# Fitting a minibinder to an immunity protein from Lachnospiraceae

The surface our binder covers is part loop and part helix. One loop offers a methionine and backbone groups available for hydrogen bonding, while nearby helices present aromatic rings among charged and polar side chains. It belongs to an Immunity protein 30 domain-containing protein from Lachnospiraceae, and the sequence here may be just one domain.

The target: MKYSEDLKKAILDENFTETHEILTRIIEEDEPLNYFSDIFSLMENNPNLDYGMPGPVVHFMEKYYKKGYEKELLLSIKRKPIIHTIWMLNRILNDSNLENREIYMHEMENVLTREDVDPKLRKETERFIHFQNNKTS

The starting design, a minibinder of 74 residues: MRRRYEVDFDDVIALARNREERRRVRAILRRLYRENPGMSSSPTGEPVRLPPEVVAELKAVLGAERMDALAERV

Here is the predicted structure of the unmutated complex.
Amino acid sequence: MKYSEDLKKAILDENFTETHEILTRIIEEDEPLNYFSDIFSLMENNPNLDYGMPGPVVHFMEKYYKKGYEKELLLSIKRKPIIHTIWMLNRILNDSNLENREIYMHEMENVLTREDVDPKLRKETERFIHFQNNKTS
Amino acid sequence: MRRRYEVDFDDVIALARNREERRRVRAILRRLYRENPGMSSSPTGEPVRLPPEVVAELKAVLGAERMDALAERV
């Protein structure tokens, strides 16, 4: 993939401006969905990096919401949940028109069953679950 | 003149001109979303309307002029 090394470096450097510029080139000149697996792998291996709120990577991926993004996100969370991807999942759950909500809630709740979840990730995941459950009541 | 601040959190953070301002802005926004997880919009959702008290806190850090650049006039 043409921009893979440049994108990886920009993300690791926490250079949001450069990351956004590279992602824009990917949209214009390459196949965005082909980058998702590598981006999620990078995030899984760098759980404490600053990705933004939610940041250029999330804005880029969410352009493909309901076009494959949500499936790749769930696969990433199954492999290794991180705070940022759990936040991305909560953003999907904030969609008032979300179909199959139970699938997304199940995957978020499943995070709490893992033995490899650190206390900070557990606390944030529990907070999101509590919020989403009270929203639906 | 009354203003509404319907923004993405990244747009607010982008107004910071140095590390100290960015740190303070991020702390305010992290507190807001911690207290209101729905404030982090959805992939299809509209920008989030900032509560007036949060706008005041952000103005204290960034100044009214920079914050007003994000405002939608009502």
């Amino acid at each position: 993939m043409k921009y893979s090394e440049d994108l990886k470096k920009a993300i690791l450097d926490e250079n949001f401006t450069e990351t956004h510029e590279i992602l824009t080139r990917i949209i214009e000149e390459d196949e965005p969905l082909n980058y998702f697996s590598d981006i999620f792998s990078l995030m899984e291996n760098n759980p404490n990096l600053d990705y933004g709120m939610p940041g250029p990577v999330v804005h880029f991926m969410e352009k493909y919401y309901k076009k494959g993004y949500e499936k790749e996100l769930l696969l990433s969370i199954k492999r290794k949940p991180i705070i940022h991807t759990i936040w991305m999942l909560n953003r999907i759950l904030n969609d008032s028109n979300l179909e199959n909500r139970e699938i997304y809630m199940h995957e978020m709740e499943n995070v709490l069953t893992r033995e490899d979840v650190d206390p900070k990730l557990r606390k944030e995941t529990e907070r999101f679950i509590h919020f989403q459950n009270n929203k639906t009541s | 003149m009354r203003r509404r601040y319907e923004v993405d959190f990244d747009d607010v953070i982008a107004l910071a001109r140095n590390r100290e301002e960015r740190r303070r802005v991020r702390a305010i926004l992290r507190r807001l979303y911690r207290e209101n997880p729905g404030m982090s919009s959805s992939p299809t959702g509209e920008p989030v309307r900032l509560p007036p008290e949060v706008v005041a806190e952000l103005k204290a850090v960034l100044g009214a002029e920079r914050m007003d650049a994000l405002a939608e006039r009502v």

Every structure and effect we discuss is computed, and none rests on measurement.

At the outset, the binder's first and second helices meet the target's loop around Met53. The second helix also reaches the target's Trp87 and Phe128, and the binder loop that follows runs past the target's Arg91 and Asn94. Each trial swaps binder residues in the working design, meaning the best so far, and is judged against it.

## 1. Position 8

We begin with Asp8 to Glu, and predicted binding is essentially unchanged. The aspartate, in a binder loop, hydrogen-bonds to the target's His59. The longer glutamate only grazes the target's Pro54, His59 and Arg91, so that bond seems dispensable. We keep Asp8.

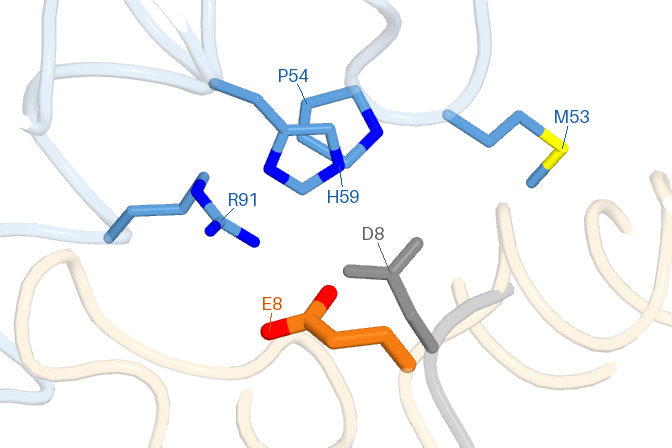
Asp8 to Glu near the target's Pro54, His59 and Arg91, with the old side chain in gray, the new one in orange and target residues in blue. The close-ups each come from a single predicted structure, whose polar contacts are dashed; the text follows the consensus of the predictions, so the two can differ.

## 2. Positions 10 and 26

Asp10 to Asn, together with Arg26 to Gln, is predicted to diminish binding. Asp10, in the first helix, lies against the target's Met53 and Pro54 and hydrogen-bonds to His59 and the backbone of Met53 and Gly55. Arg26, in the second helix, forms a salt bridge with the target's Asp50 and touches Met53. With both charges removed, the model cannot place the binder reliably. We cannot separate the two effects, and neither swap is kept.

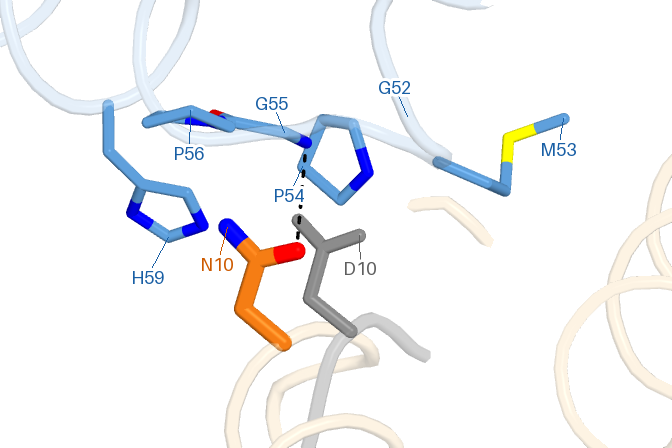
Asp10 to Asn beside the target's Met53, Pro54, Gly55 and His59.

## 3. Position 42

With Ser42 to Thr, computed binding holds about level. Both residues rest against the target's Asn94 and Asp95 from the binder's loop. Threonine's extra methyl group finds no new partner, and serine stays.

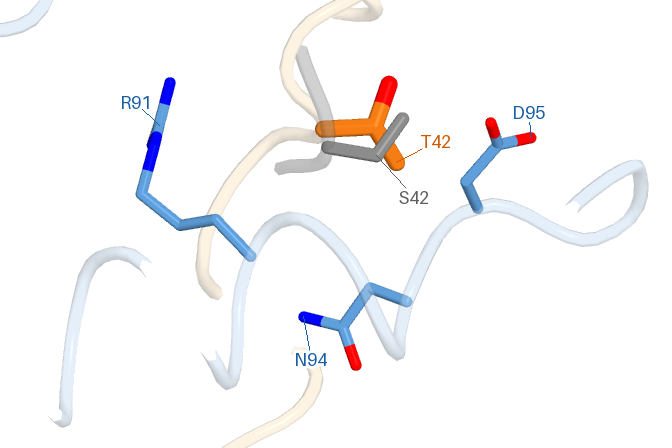
Ser42 to Thr with the target's Arg91, Asn94 and Asp95.

## 4. Position 10

Next comes Asp10 to Glu, and computed binding goes down. The aspartate's hydrogen bonds to the target's Met53, Gly55 and His59 give way to a complex too uncertain to interpret. Since the charge is preserved, length probably matters: an extra methylene could carry the carboxylate past its partners. Asp10 remains.

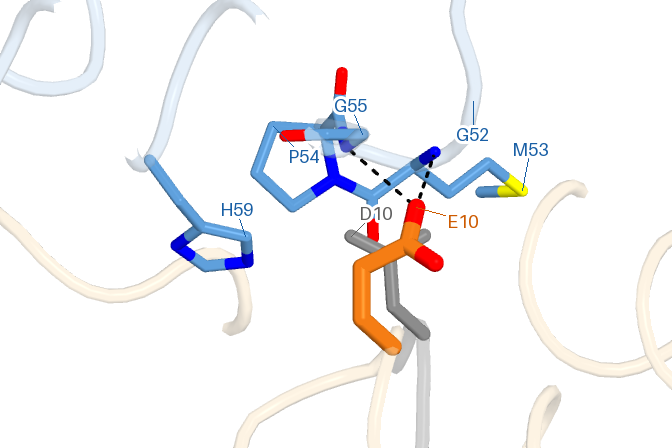
Asp10 to Glu next to the target's Met53, Gly55 and His59.

## 5. Position 33

Tyr33 to Val is predicted to boost binding. From the second helix, tyrosine lies against the target's Trp87 and Phe128, whereas valine here reaches only Trp87.

The neighbors shift too. The binder's Arg30 now touches the target's Met53, and Arg26 rests against Asp50. Binder Arg34 loses its salt bridge to the target's Glu124, and binder Ser40 trades hydrogen bonds with Arg91 and Asn94 for one from its backbone to Arg91. Perhaps a smaller hydrophobic side chain lets the helix settle more comfortably. Val33 enters the working design.

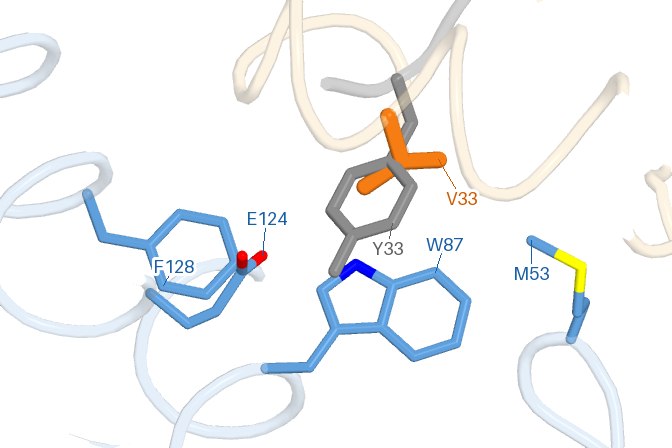
Tyr33 to Val among the target's Met53, Trp87, Glu124 and Phe128.

## 6. Position 41

After Ser41 to Gly, the design is more likely to bind, by the model. In the working design, this loop position hydrogen-bonds through its backbone to the target's Asn94, and glycine preserves that bond. Next door, the binder's Ser40 gains a hydrogen bond to the target's Asn90. Glycine takes little room and permits unusual backbone angles, either of which may help the loop fit. We carry Gly41 forward.

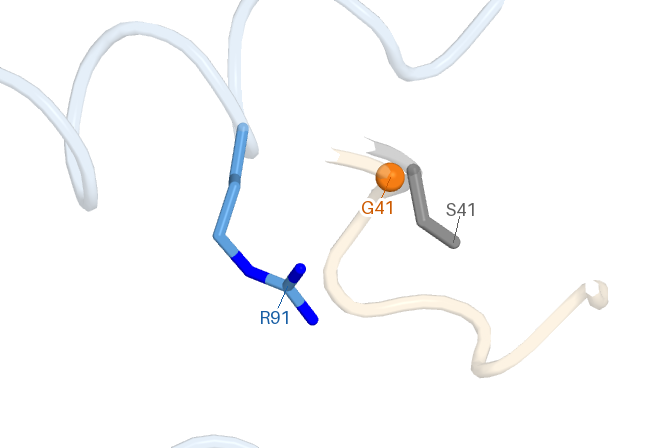
Ser41 to Gly near the target's Arg91.

## 7. Positions 10 and 37

Now we pair Asp10 to Leu with Pro37 to His, and predicted binding is sharply reduced. Leucine cannot reproduce Asp10's side-chain hydrogen bonds. Pro37, in the binder's loop, sits against the target's Phe128 and Phe131 while its backbone bonds to Asn90 and Asn94. Histidine is more polar and lacks proline's restraint on the backbone. No dependable arrangement of the complex emerges, and either swap could be responsible. Both are dropped.

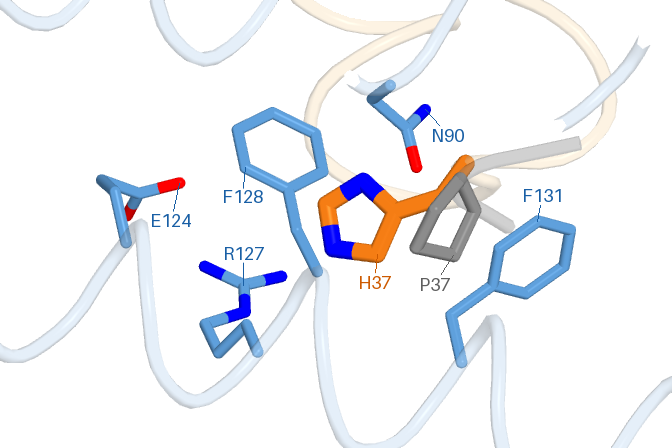
Pro37 to His facing the target's Asn90, Phe128 and Phe131.

## 8. Position 29

The design with Leu29 to Met is predicted to bind much worse. Leucine touches the target's Met53 from the second helix, and so does methionine, so the contacts do not explain the drop. A flexible, unbranched chain may simply fill this space less well. Leu29 stays.

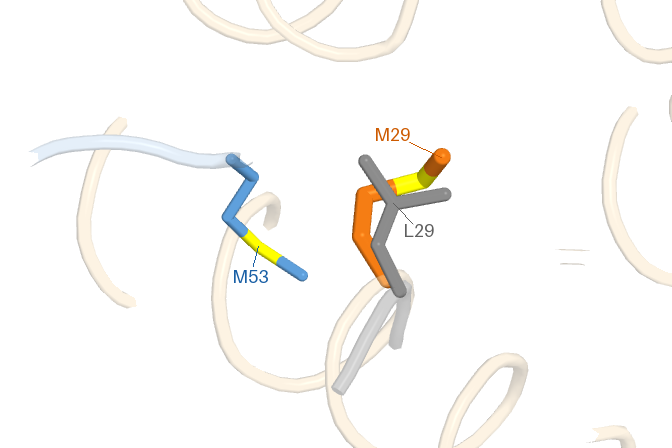
Leu29 to Met against the target's Met53.

## 9. Position 43

For Pro43 to Phe, computed binding goes down steeply. This loop proline nestles among the target's Glu62, Tyr65, Arg91 and Ile92. Phenylalanine keeps Glu62, Tyr65 and Ile92 but exchanges Arg91 for Asp95. The site seems to suit a compact ring, and the loop may also miss proline's stiffness. We retain Pro43.

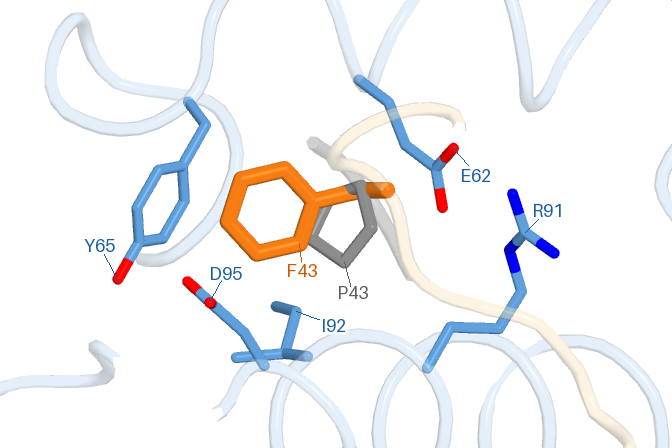
Pro43 to Phe among the target's Glu62, Tyr65, Arg91, Ile92 and Asp95.

## 10. Position 26

Arg26 to Glu leaves predicted binding about where it was. The salt bridge with the target's Asp50 becomes a meeting of like charges, although the glutamate does touch Met53. Meanwhile, the binder's Arg19 pairs with the target's Glu14, and binder Arg22 reaches the Glu14 backbone and Phe16. These gains may offset the repulsion, or the original bridge may be worth little. The working design keeps arginine.

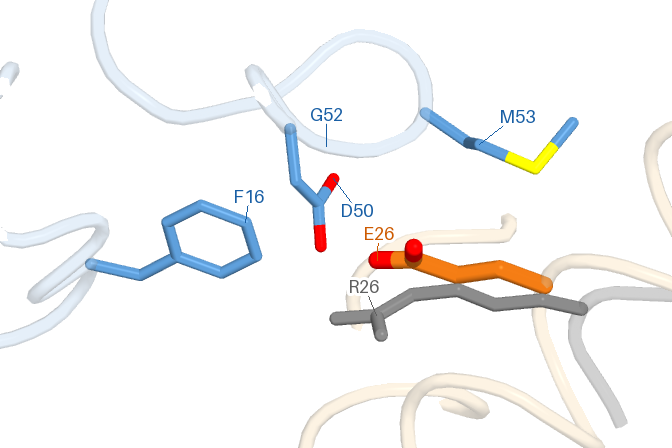
Arg26 to Glu near the target's Phe16, Asp50 and Met53.

## 11. Position 29

Leu29 to Val makes the design far less likely to bind, by the model. Valine still touches the target's Met53, so again the contacts offer no explanation. With both a shorter, branched chain and a longer, flexible one faring badly, we can infer that leucine's particular shape matters, at the interface or within the binder's fold. We keep it.

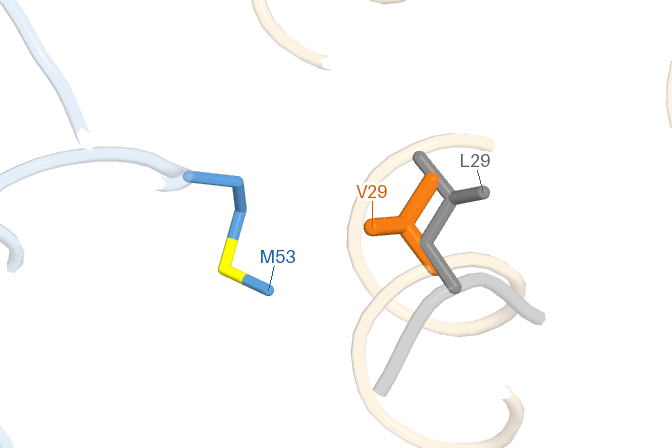
Leu29 to Val alongside the target's Met53.

## 12. Position 26

Predicted binding shows no clear change with Arg26 to Pro. The salt bridge to the target's Asp50 disappears, and proline merely brushes Met53. Even a residue that often disturbs helices is tolerated, which suggests that the bridge contributes little. It also makes Asp10 to Asn the likelier cause of the loss in trial 2, though that swap is not tested alone. Arg26 stays in place.

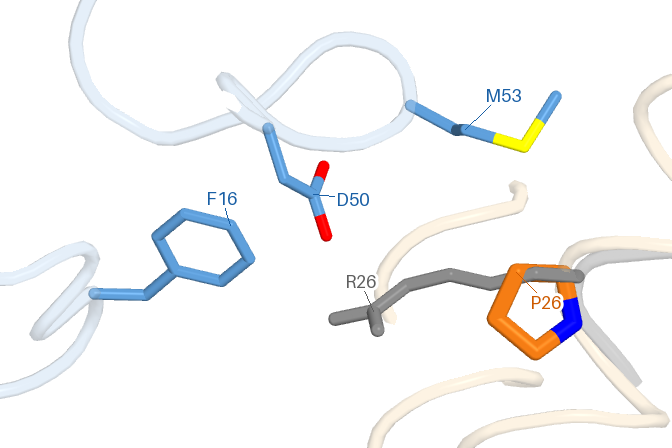
Arg26 to Pro with the target's Phe16, Asp50 and Met53.

## 13. Positions 6 and 30

Here Glu6 to Asp comes with Arg30 to Ile, and predicted binding is improved. Position 6, in a loop, has no lasting contact with the target in either form. At position 30, in the second helix, both arginine and isoleucine lie against the target's Met53. The binder's Arg22 also gains contact with the target's Phe16 and a salt bridge to Asp50.

A nonpolar isoleucine is a plausible partner for methionine, but we cannot credit either swap separately. Both join the working design.

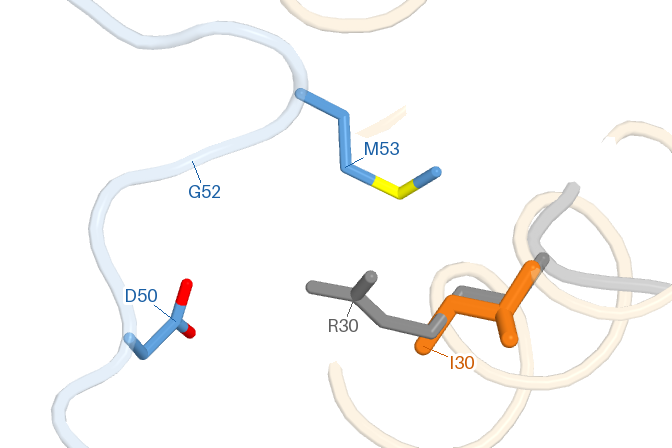
Arg30 to Ile beside the target's Asp50, Gly52 and Met53.

## 14. Position 41

Gly41 to Tyr is predicted to diminish binding severely. Tyrosine reaches the target's His59 and Arg91, and the backbone hydrogen bond moves from Asn94 to Arg91. Farther away, the binder's Arg22 loses the target's Phe16 and Asp50, and binder Val33 loses Phe128, which it has come to touch in the working design. Making room for the ring apparently disturbs the wider interface. Glycine remains.

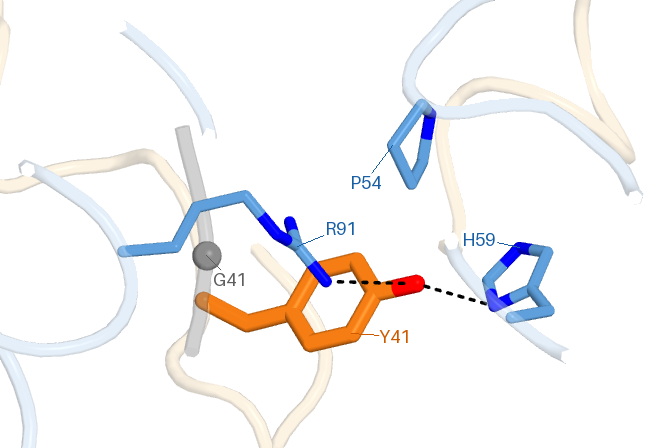
Gly41 to Tyr near the target's Pro54, His59 and Arg91.

## 15. Position 13

With Ile13 to Val, predicted binding is effectively unchanged. Either side chain reaches the target's Met53 from the first helix, and the binder's Arg26 now touches that methionine too. This position evidently tolerates a slightly smaller hydrophobic residue, but with no gain we keep isoleucine.

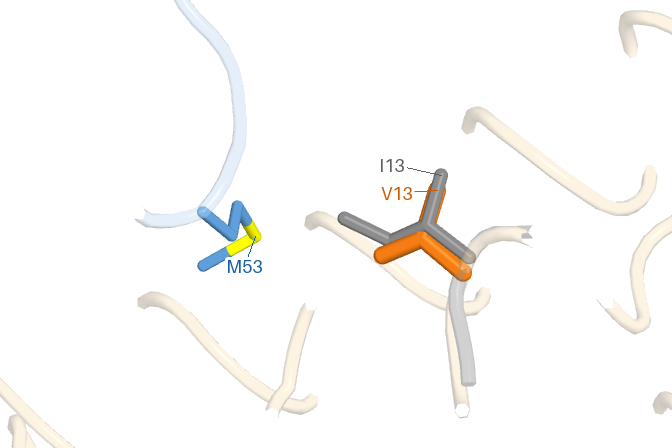
Ile13 to Val against the target's Met53.

## 16. Position 9

Computed binding stays much the same after Phe9 to Tyr. Both rings lie against the target's Met53 from the first helix. Elsewhere, binder Arg34 gains contact with the target's Glu124, while Val33 loses the target's Phe128 and Ser40 loses a hydrogen bond to its Asn94. The added hydroxyl brings no evident advantage, so Phe9 stays.

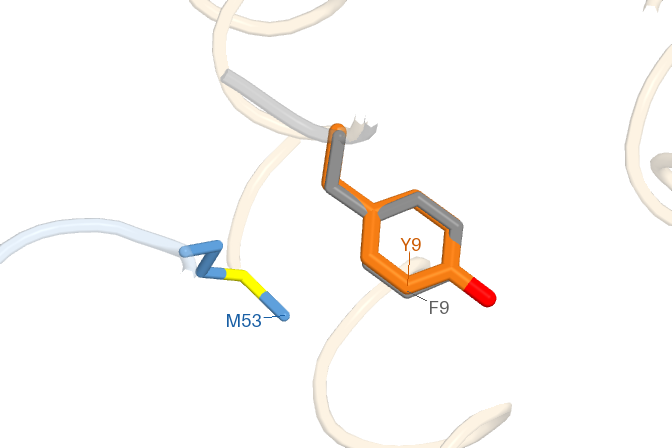
Phe9 to Tyr next to the target's Met53.

## 17. Positions 30 and 41

Combining Ile30 to Tyr with Gly41 to Ala gives a design predicted to bind far worse. Tyrosine still touches the target's Met53, and alanine retains the backbone bond to Asn94. Yet the binder's Asp10, Val33 and Ser40 lose their links to the target's Pro54, Phe128 and Asn90, respectively. Both swaps add bulk, which could unsettle the fit, but their shares are unknown. Neither is kept.

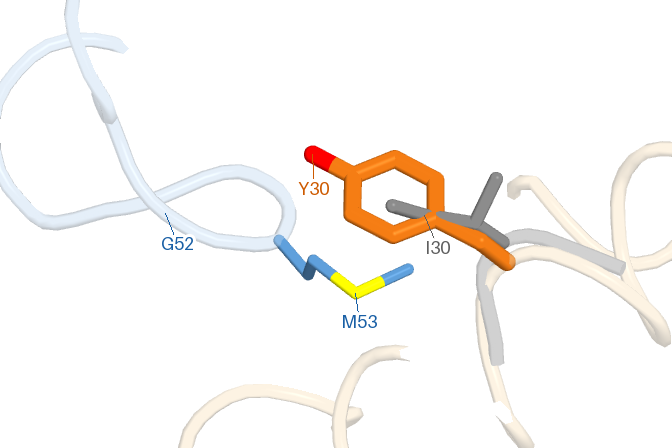
Ile30 to Tyr beside the target's Gly52 and Met53.

## 18. Position 10

On its own, Asp10 to Leu sends computed binding far down. The model finds no trustworthy placement to replace the one in which aspartate bonds to the target's Met53, Gly55 and His59. This swap could therefore account for the loss in trial 7, leaving the effect of Pro37 to His unresolved. Taken with the glutamate result, it suggests that this site needs a short side chain able to accept hydrogen bonds. We keep Asp10.

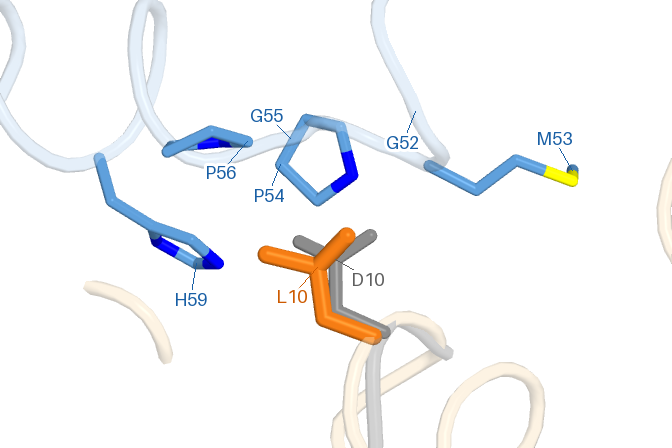
Asp10 to Leu, with the variant laid onto the earlier design's pose, beside the target's Met53, Pro54, Gly55 and His59.

## What this target wants

The best design overall comes from trial 13 and carries Glu6 to Asp, Arg30 to Ile, Tyr33 to Val and Ser41 to Gly. It is predicted to bind far better than the starting design, and the model is confident of its interface.

Its sequence: MRRRYDVDFDDVIALARNREERRRVRAILIRLVRENPGMSGSPTGEPVRLPPEVVAELKAVLGAERMDALAERV

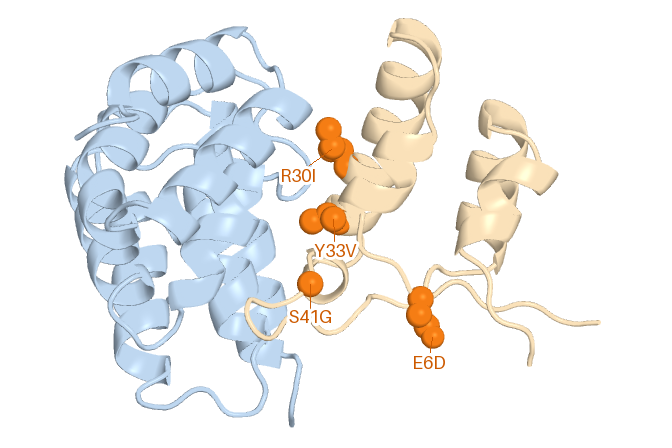
The whole final complex, with the target in pale blue, the binder in pale orange and the side chains that differ from the start as orange spheres.

The predictions favor a hydrophobic collar around the target's Met53, made of binder Phe9, Ile13, Leu29 and Ile30, with Asp10 hydrogen-bonding to that same target loop and to His59. Position 9 accepts either phenylalanine or tyrosine, and position 13 accepts valine. Position 29 prefers leucine, while the support for Ile30 comes only from paired swaps.

Against the target's Trp87 and Phe128, the predictions favor a small valine over tyrosine at binder position 33. The binder's following loop does best with glycine at 41 and proline at 43, while Pro37 and Ser40 supply hydrogen bonds to the target's Asn90 and Asn94. Binder positions 8, 26 and 42 tolerate the single swaps tried, even when a hydrogen bond or salt bridge is lost.

What the predictions advise against is lengthening Asp10 or making it hydrophobic, reshaping Leu29, and putting large aromatic rings at binder positions 41 or 43.